# Substitutions in a minibinder against the thioesterase PaaI

The target was the bacterial acyl-coenzyme A thioesterase PaaI.

Target sequence: MMASSRANLEFLKRYFARDVFAESCGIELVEASNGTATAVVRIEERHLNGIGIVHGGLLFTLADMAFAAAAHTRGHVSVSVSSTISYIKAGRGKTLLAKAREIARNRRLATYAVDLVDETGEVIAAFQGLAYVKNDPLPDLGE

Starting binder sequence: MIHATLDELAEIVAEYERYVEENARDPGAISEEELAYIRAMLPLLRAILQQRMDAYDRATGRR

Backbone model:
Amino acid sequence: MMASSRANLEFLKRYFARDVFAESCGIELVEASNGTATAVVRIEERHLNGIGIVHGGLLFTLADMAFAAAAHTRGHVSVSVSSTISYIKAGRGKTLLAKAREIARNRRLATYAVDLVDETGEVIAAFQGLAYVKNDPLPDLGE
Amino acid sequence: MIHATLDELAEIVAEYERYVEENARDPGAISEEELAYIRAMLPLLRAILQQRMDAYDRATGRR
Repeated sequence: MMASSRANLEFLKRYFARDVFAESCGIELVEASNGTATAVVRIEERHLNGIGIVHGGLLFTLADMAFAAAAHTRGHVSVSVSSTISYIKAGRGKTLLAKAREIARNRRLATYAVDLVDETGEVIAAFQGLAYVKNDPLPDLGE
Repeated sequence: MIHATLDELAEIVAEYERYVEENARDPGAISEEELAYIRAMLPLLRAILQQRMDAYDRATGRR
């Protein structure tokens, strides 16, 4: 096949399975290609803060997974320079998605926007990540 | 996501500063679109670098 510099969903799921923190949160990667990615989490009581809404740290972690996956779809090791999240509405949904998309890429930097939405499609947070794209290709994971 | 190291961030800033300097000496060395992007990003990158250097200096007792 052509375009061997790209990474697909199954590879990225294996690659990020080592992120035990995200795994323990119940975060799953469900879509990743061509600078986009979607991560999902089913909200459980352990994800709620002291007033019963979704913890801001969980929202950040969910968005960060989608951001990381989107950046790595291009086939090179990427690292985070800066990330910002704006919390828009209280998270009270049962299922949350983080939908990342590449909004700009120039030389060694790429910028991603991540919308966090509930099952009704309502936006509850917005995240922006700035990634440094290194020369290193993604490693061969074998099996 | 793995975070860029202080050295990596400094390297990016230095690389972008060099592109601006090269274009000043040789207008057209990079495209107008690329130059506009670099000029827009460079102040942000410098601020991030300075913030991290200041945090490092506080954590290690340096000035």

All structures and binding outcomes here are computed predictions, and none comes from an assay.

## The two helices and the N-terminal loop

The first mutant combined Y19L, E34I, Y37W and R52K, and was predicted to hold the target more weakly than the starting design, which remained the reference. The binder's Y19 had hydrogen-bonded to target R107, and its E34 had formed a salt bridge with the same arginine. Binder Y37 had rested against target N106, while binder R52 had bonded to the backbone of target V81. The mutant could not be placed reliably. Losing both polar partners of R107 was a plausible cost, although no single substitution could be blamed.

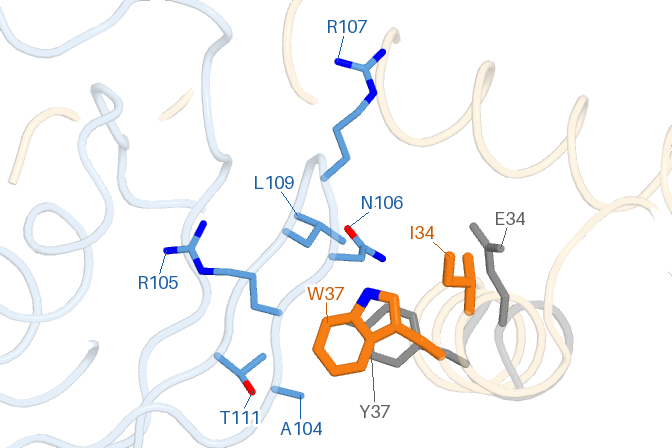
Y37W and E34I near target N106 and R107, with old side chains in gray, new ones in orange and target residues in blue. These views use one predicted model apiece and draw its polar contacts as dashes; only those that persist from model to model count as bonds in the text.

In the E8Q mutant, predicted recognition of the target was poorer than in the reference. E8, in the binder's helix 1, had lain against target Y132 and formed a salt bridge with target K134. Glutamine keeps the size but drops the charge, so the salt bridge probably mattered here, though the new contacts were too uncertain to check.

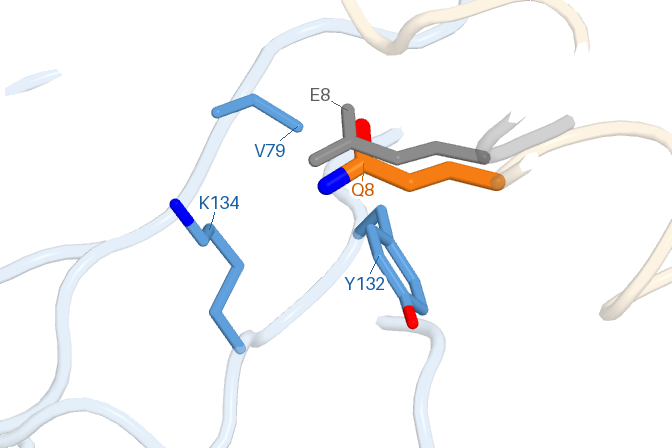
E8Q beside target V79, Y132 and K134.

The computed outcome of A4P with I38V was a less stable complex. A4, in the binder's N-terminal loop, had touched target V81 and shared a backbone hydrogen bond with target S80, whereas I38 in helix 2 had only grazed target R107. No dependable binding mode emerged. Proline lacks an amide hydrogen and restricts the backbone, so it may have upset the pairing with S80.

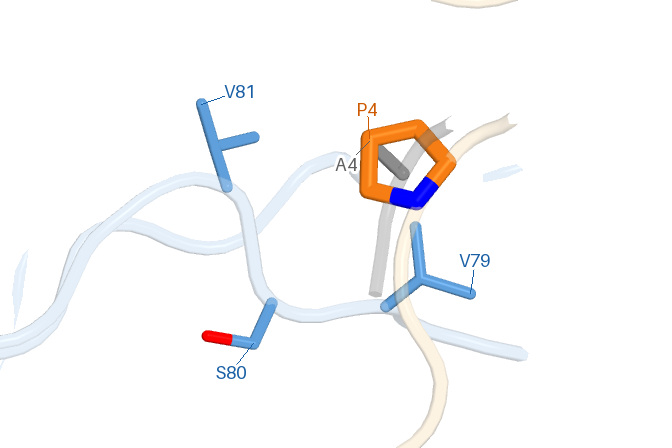
A4P beside target V79, S80 and V81.

The mutant carrying H3P, A4V, R18Q and I30L gained predicted affinity and became the reference. Binder V4 kept the backbone bond to target S80 and extended its packing from target V81 to V79, S80 and Y132 as well. Binder positions 3 and 30 still only brushed the target, position 18 still made no lasting contact, and R52 lost its bond to target V81. Fuller hydrophobic packing by valine was the likeliest explanation, but A4V was never tested alone.

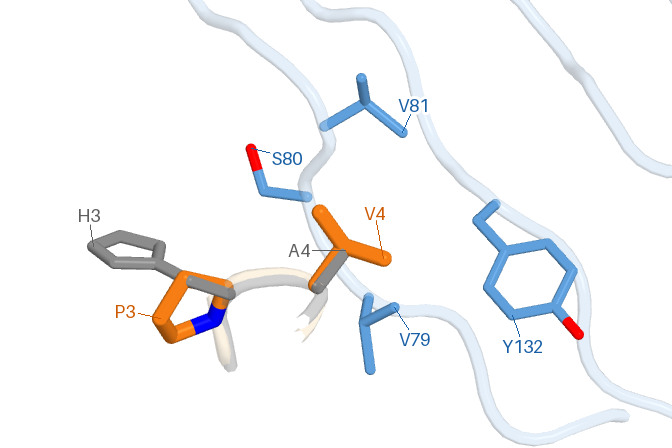
A4V and H3P with target V79, S80, V81 and Y132.

## Helix 2 near target N106 and L130

With M41D, the target was expected to be held more weakly, and the reference stayed. The binder's M41 had sat against target L130, and the mutant had no trustworthy placement. Trading a flexible hydrophobic side chain for a short carboxylate probably sacrificed that contact without adequate compensation in this sequence.

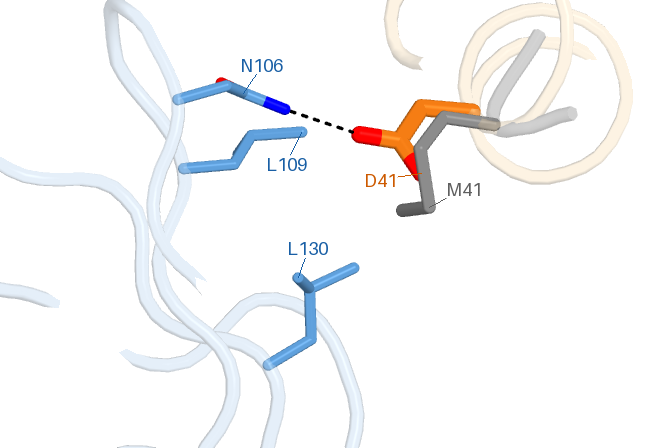
M41D among target N106, L109 and L130.

In the mutant pairing Y37E with M41D, modelled recognition was about equal to that of the reference, which was retained. Binder E37 stayed against target N106 and added a salt bridge to target R107. Binder D41 left target L130 for a hydrogen bond to N106 and contact with L109. Elsewhere, the binder's E8 lost its contacts, its Y16 exchanged a bond to target N106 for packing against R108, and its R52 regained target V81. Compared with M41D alone, Y37E appeared to offset the penalty, perhaps by complementing the target's basic loop.

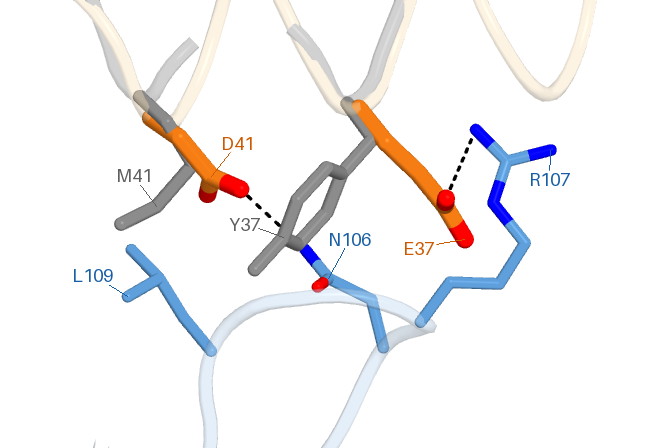
Y37E and M41D near target N106, R107 and L109, with the old binder laid onto the new pose.

## Around the target's S78–V81 strand and Y132

The predicted outcome of V4I was a complex of essentially unchanged stability, so valine stayed. Binder I4 preserved the backbone bond to target S80 and the packing against V79, V81 and Y132, though it no longer packed against S80. The site apparently tolerated a slightly larger branched side chain without rewarding it.

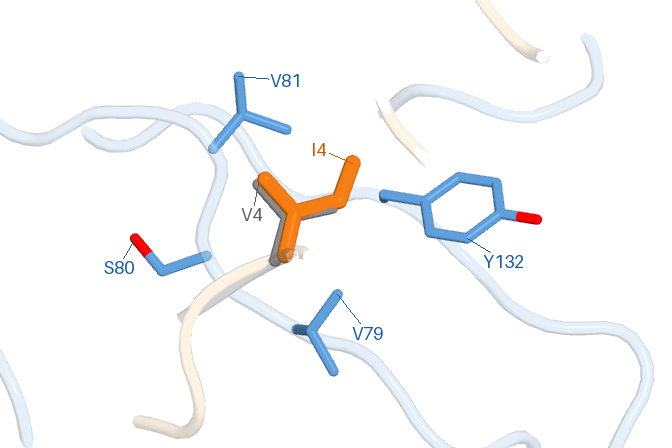
V4I with target V79, S80, V81 and Y132.

The mutant with I2A, E8N, I12Y and L30F lost predicted affinity and was dropped. In the reference, binder I2 covered target V79, binder E8 and I12 both met target Y132, and binder L30 skimmed target R107. The mutant's position was unresolved. Shrinking residue 2 and removing the charge opposite target K134 were both possible costs, inseparable from the effects of the new aromatic rings.

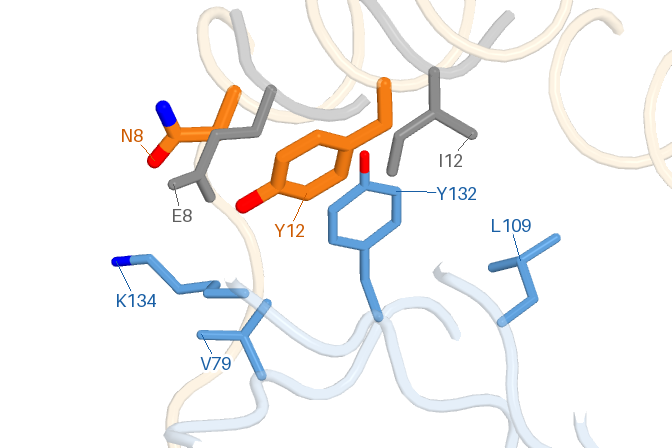
I12Y and E8N near target L109, Y132 and K134.

Had I2T, V4T, E8K and I48V been adopted, the target would have been held far more weakly, according to the prediction. The binder's I2, V4 and I48 had together covered target V79 and V81. Without a reliable structure, the reasons could only be inferred: the threonines brought hydroxyls to a hydrophobic surface, valine shortened residue 48, and lysine put a like charge opposite target K134.

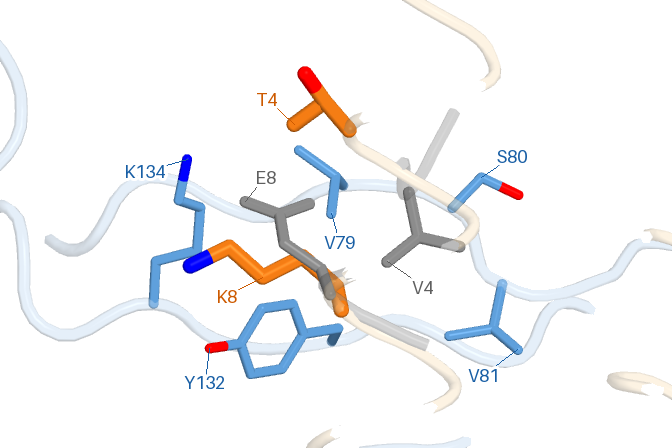
V4T and E8K near target V79, V81, Y132 and K134, with the mutant laid onto the earlier design's pose.

In the mutant combining M1V, V4I, E8L and I12L, computed recognition was poorer than in the reference. Binder M1 had nestled among target F67, A68 and S78 through S80, with a backbone hydrogen bond to target D64. The new contacts could not be assigned. Since V4I alone had been neutral, suspicion fell on valine's shorter reach at position 1, the missing charge at 8, or the altered shape of residue 12 beside target Y132.

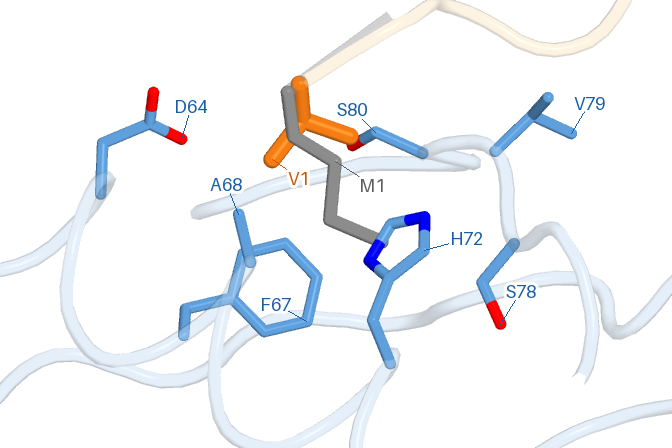
M1V among target D64, F67, A68 and S78.

The modelled outcome of M1V, E8V, E15F and Y19E was a greatly destabilized complex, with no credible binding geometry. This set again shortened binder M1 and removed the salt bridge to target K134. It also replaced binder E15, which had lightly touched target R108, and binder Y19, which had leaned on target R107. Any of these could have contributed, and none was kept.

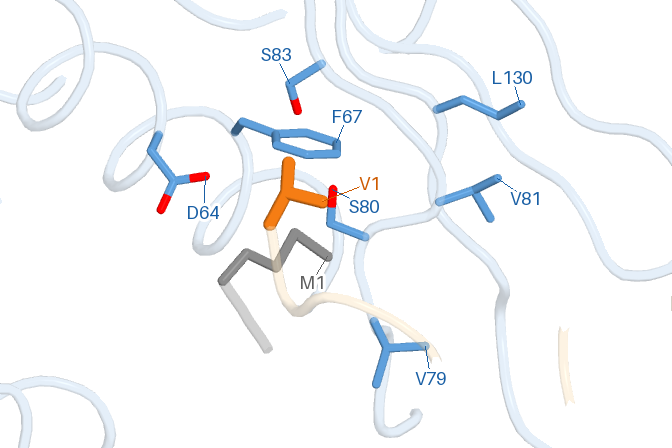
M1V near target D64, F67, V79 and S80, with the mutant superposed on the earlier design's pose.

The mutant with V4H and M41F lost a great deal of predicted affinity and was discarded. Binder V4 had fitted between the target strand and Y132, while binder M41 had met target L130. Histidine is bulkier and more polar than valine, and phenylalanine is more rigid than methionine. Either might have fitted badly, but the model was too uncertain to show which.

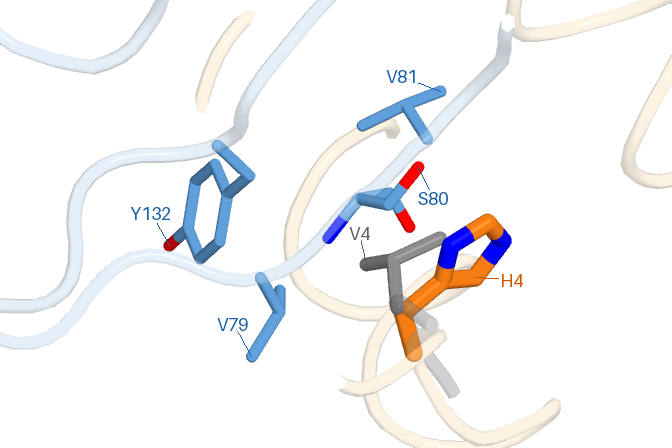
V4H beside target V79, S80, V81 and Y132.

With I2Q and I12F, the target was predicted to be held more weakly, so both isoleucines stayed. Binder Q2 retained the contact with target V79 and the backbone bond to S80. Binder F12 reached target L109 as well as Y132. The binder's Y16 and M41 also gained packing, while its E8 stopped packing against target Y132. These contacts did not readily explain the loss, although glutamine may have been a poorer partner for V79.

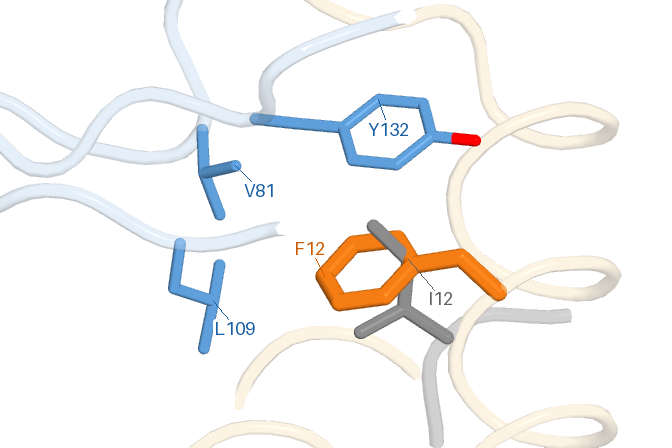
I12F with target V81, L109 and Y132.

## Around the target's N106–R108 loop

In the mutant bearing I2L, E8R, Y16G and Y37M, predicted recognition was far poorer than in the reference. Binder Y16 had bonded to the backbone of target N106 and lain against L109, and binder Y37 had also contacted N106. No convincing arrangement was found for the mutant. Glycine removed an aromatic ring and may have loosened helix 1, while arginine at position 8 could have repelled target K134.

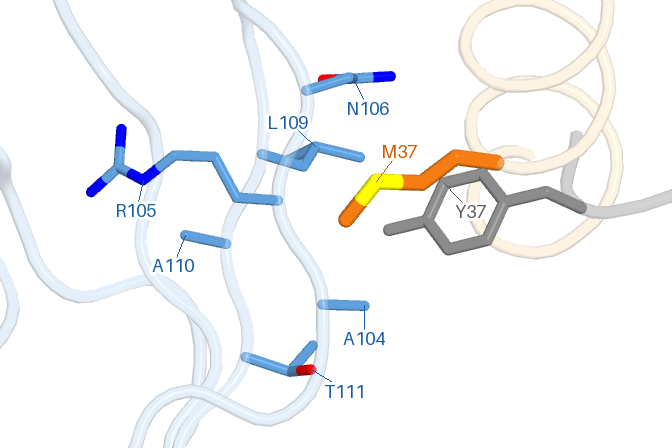
Y37M near target R105, N106 and L109.

The computed outcome of M41D with P43A was a more stable complex, and this mutant became the reference. Binder residue 41 moved from target L130 to L109, while residue 43 had no persistent target contact before or after. Helix 1 changed partners: its E15 now packed against and hydrogen-bonded to target Y132, its Y16 switched from the backbone of target N106 to that of R108, and its E8 let go of target Y132 and K134.

Because M41D alone had been unfavorable, P43A made the difference in this pair. Proline disrupts helical hydrogen bonding, so alanine may have let helix 2 settle into a shape that accommodated the aspartate.

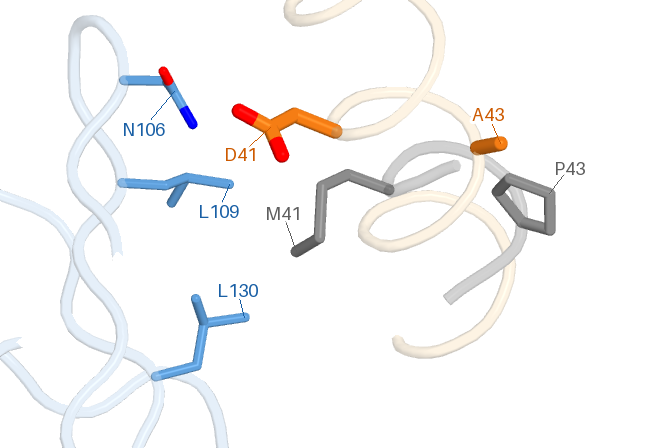
M41D and P43A, shown with target N106, L109 and L130.

The mutant with E15Q and L45A suffered a large loss of predicted affinity and was set aside. Binder E15 had linked target R108, through a salt bridge, with target Y132, and binder L45 had covered target L109. The mutant's interface could not be defined. Glutamine cannot form that salt bridge and alanine has little reach, so either or both could have been responsible.

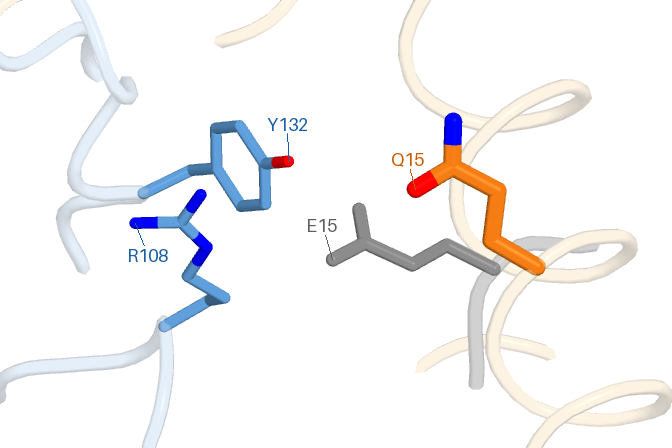
E15Q near target R108 and Y132, with the mutant laid onto the earlier design's pose.

With Y37E, the target was expected to be held more tightly, and the substitution joined the reference. Binder E37 kept the contact with target N106 and added a hydrogen bond to the backbone of target R107. One helical turn away, binder D41 gained packing and a hydrogen bond with N106. The two carboxylates seemed to suit this polar loop together. Y37E had now helped twice alongside D41, although its earlier link to R107 had been a salt bridge.

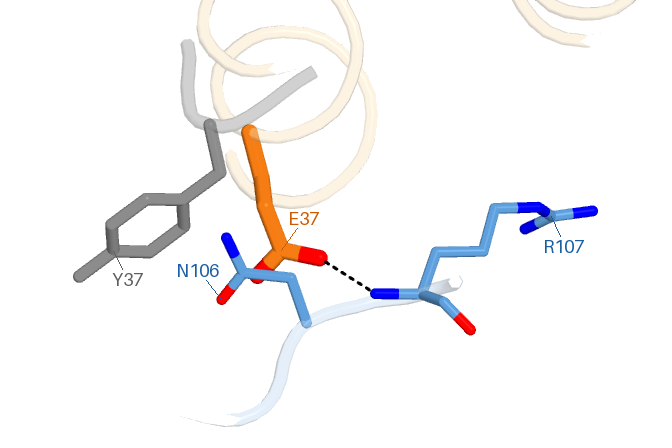
Y37E beside target N106 and R107.

## The loop between the binder's helices

In the A29L mutant, modelled recognition about matched that of the reference, and alanine was kept. Neither side chain made steady contact with the target, so the extra hydrophobic surface presumably had nothing to cover. Binder V4 lost its packing against target S80 at no evident cost.

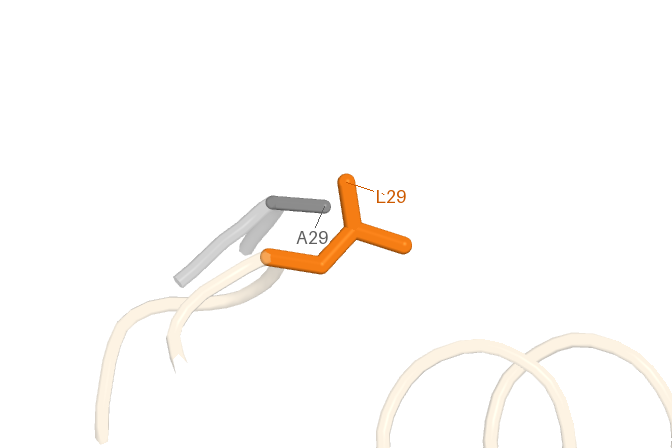
A29L, with no target residue close enough to be drawn.

The predicted outcome of D26N was a complex about as stable as before, and the reference stood. Binder residue 26 did not engage the target as either aspartate or asparagine, which probably explained why its charge mattered little.

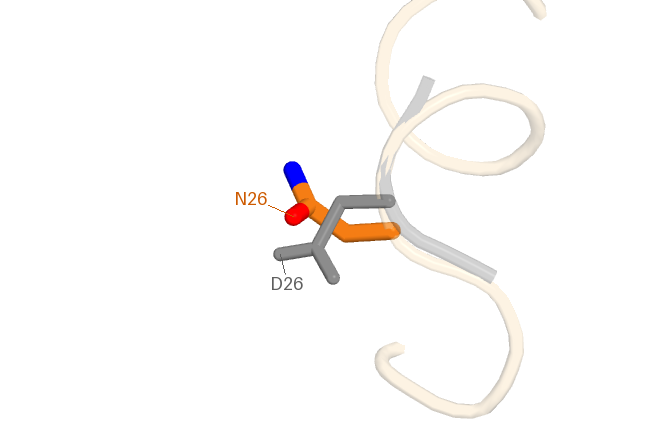
D26N, with no target residue near enough to appear.

## What the predictions favor against PaaI

The best design carried H3P, A4V, R18Q, I30L, Y37E, M41D and P43A. Its predicted binding was far better than that of the starting design, and its interface was modelled with confidence.

Final binder sequence: MIPVTLDELAEIVAEYEQYVEENARDPGALSEEELAEIRADLALLRAILQQRMDAYDRATGRR

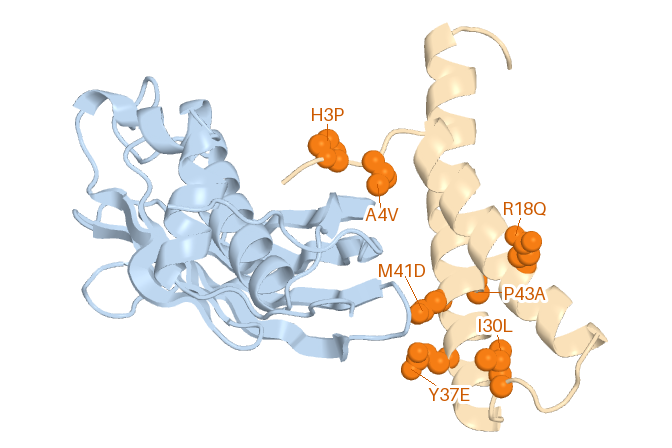
The whole final complex, with the target in pale blue, the binder in pale orange and side chains that differ from the start as orange spheres.

Along the target's S78–V81 strand, the predictions favor backbone pairing surrounded by aliphatic side chains. Binder positions 2 and 4 bonded to target S80, with isoleucine at 2 and valine or isoleucine at 4, while binder M1 reached target F67 and A68. The binder's I12, L44, L45 and I48 covered target Y132, L130, L109 and V81, respectively, although their individual contributions were not isolated.

Around the target's N106–R108 loop, the predictions favor acidic residues at binder positions 15, 37 and 41, supported by packing from the binder's Y16, Y19 and I38. Context mattered: D41 was unfavorable alone and belonged to an improved design only once alanine had replaced the helical proline at 43. Likewise, binder E8 mattered early but had left the interface in the final design.

The predictions argue against proline or polar residues at binder position 4, shortening the hydrophobic contacts, and removing the charge at 15 or the ring at 16, though these warnings all come from combined substitutions. Changes at positions 26 and 29, away from the target, offered no predicted gain.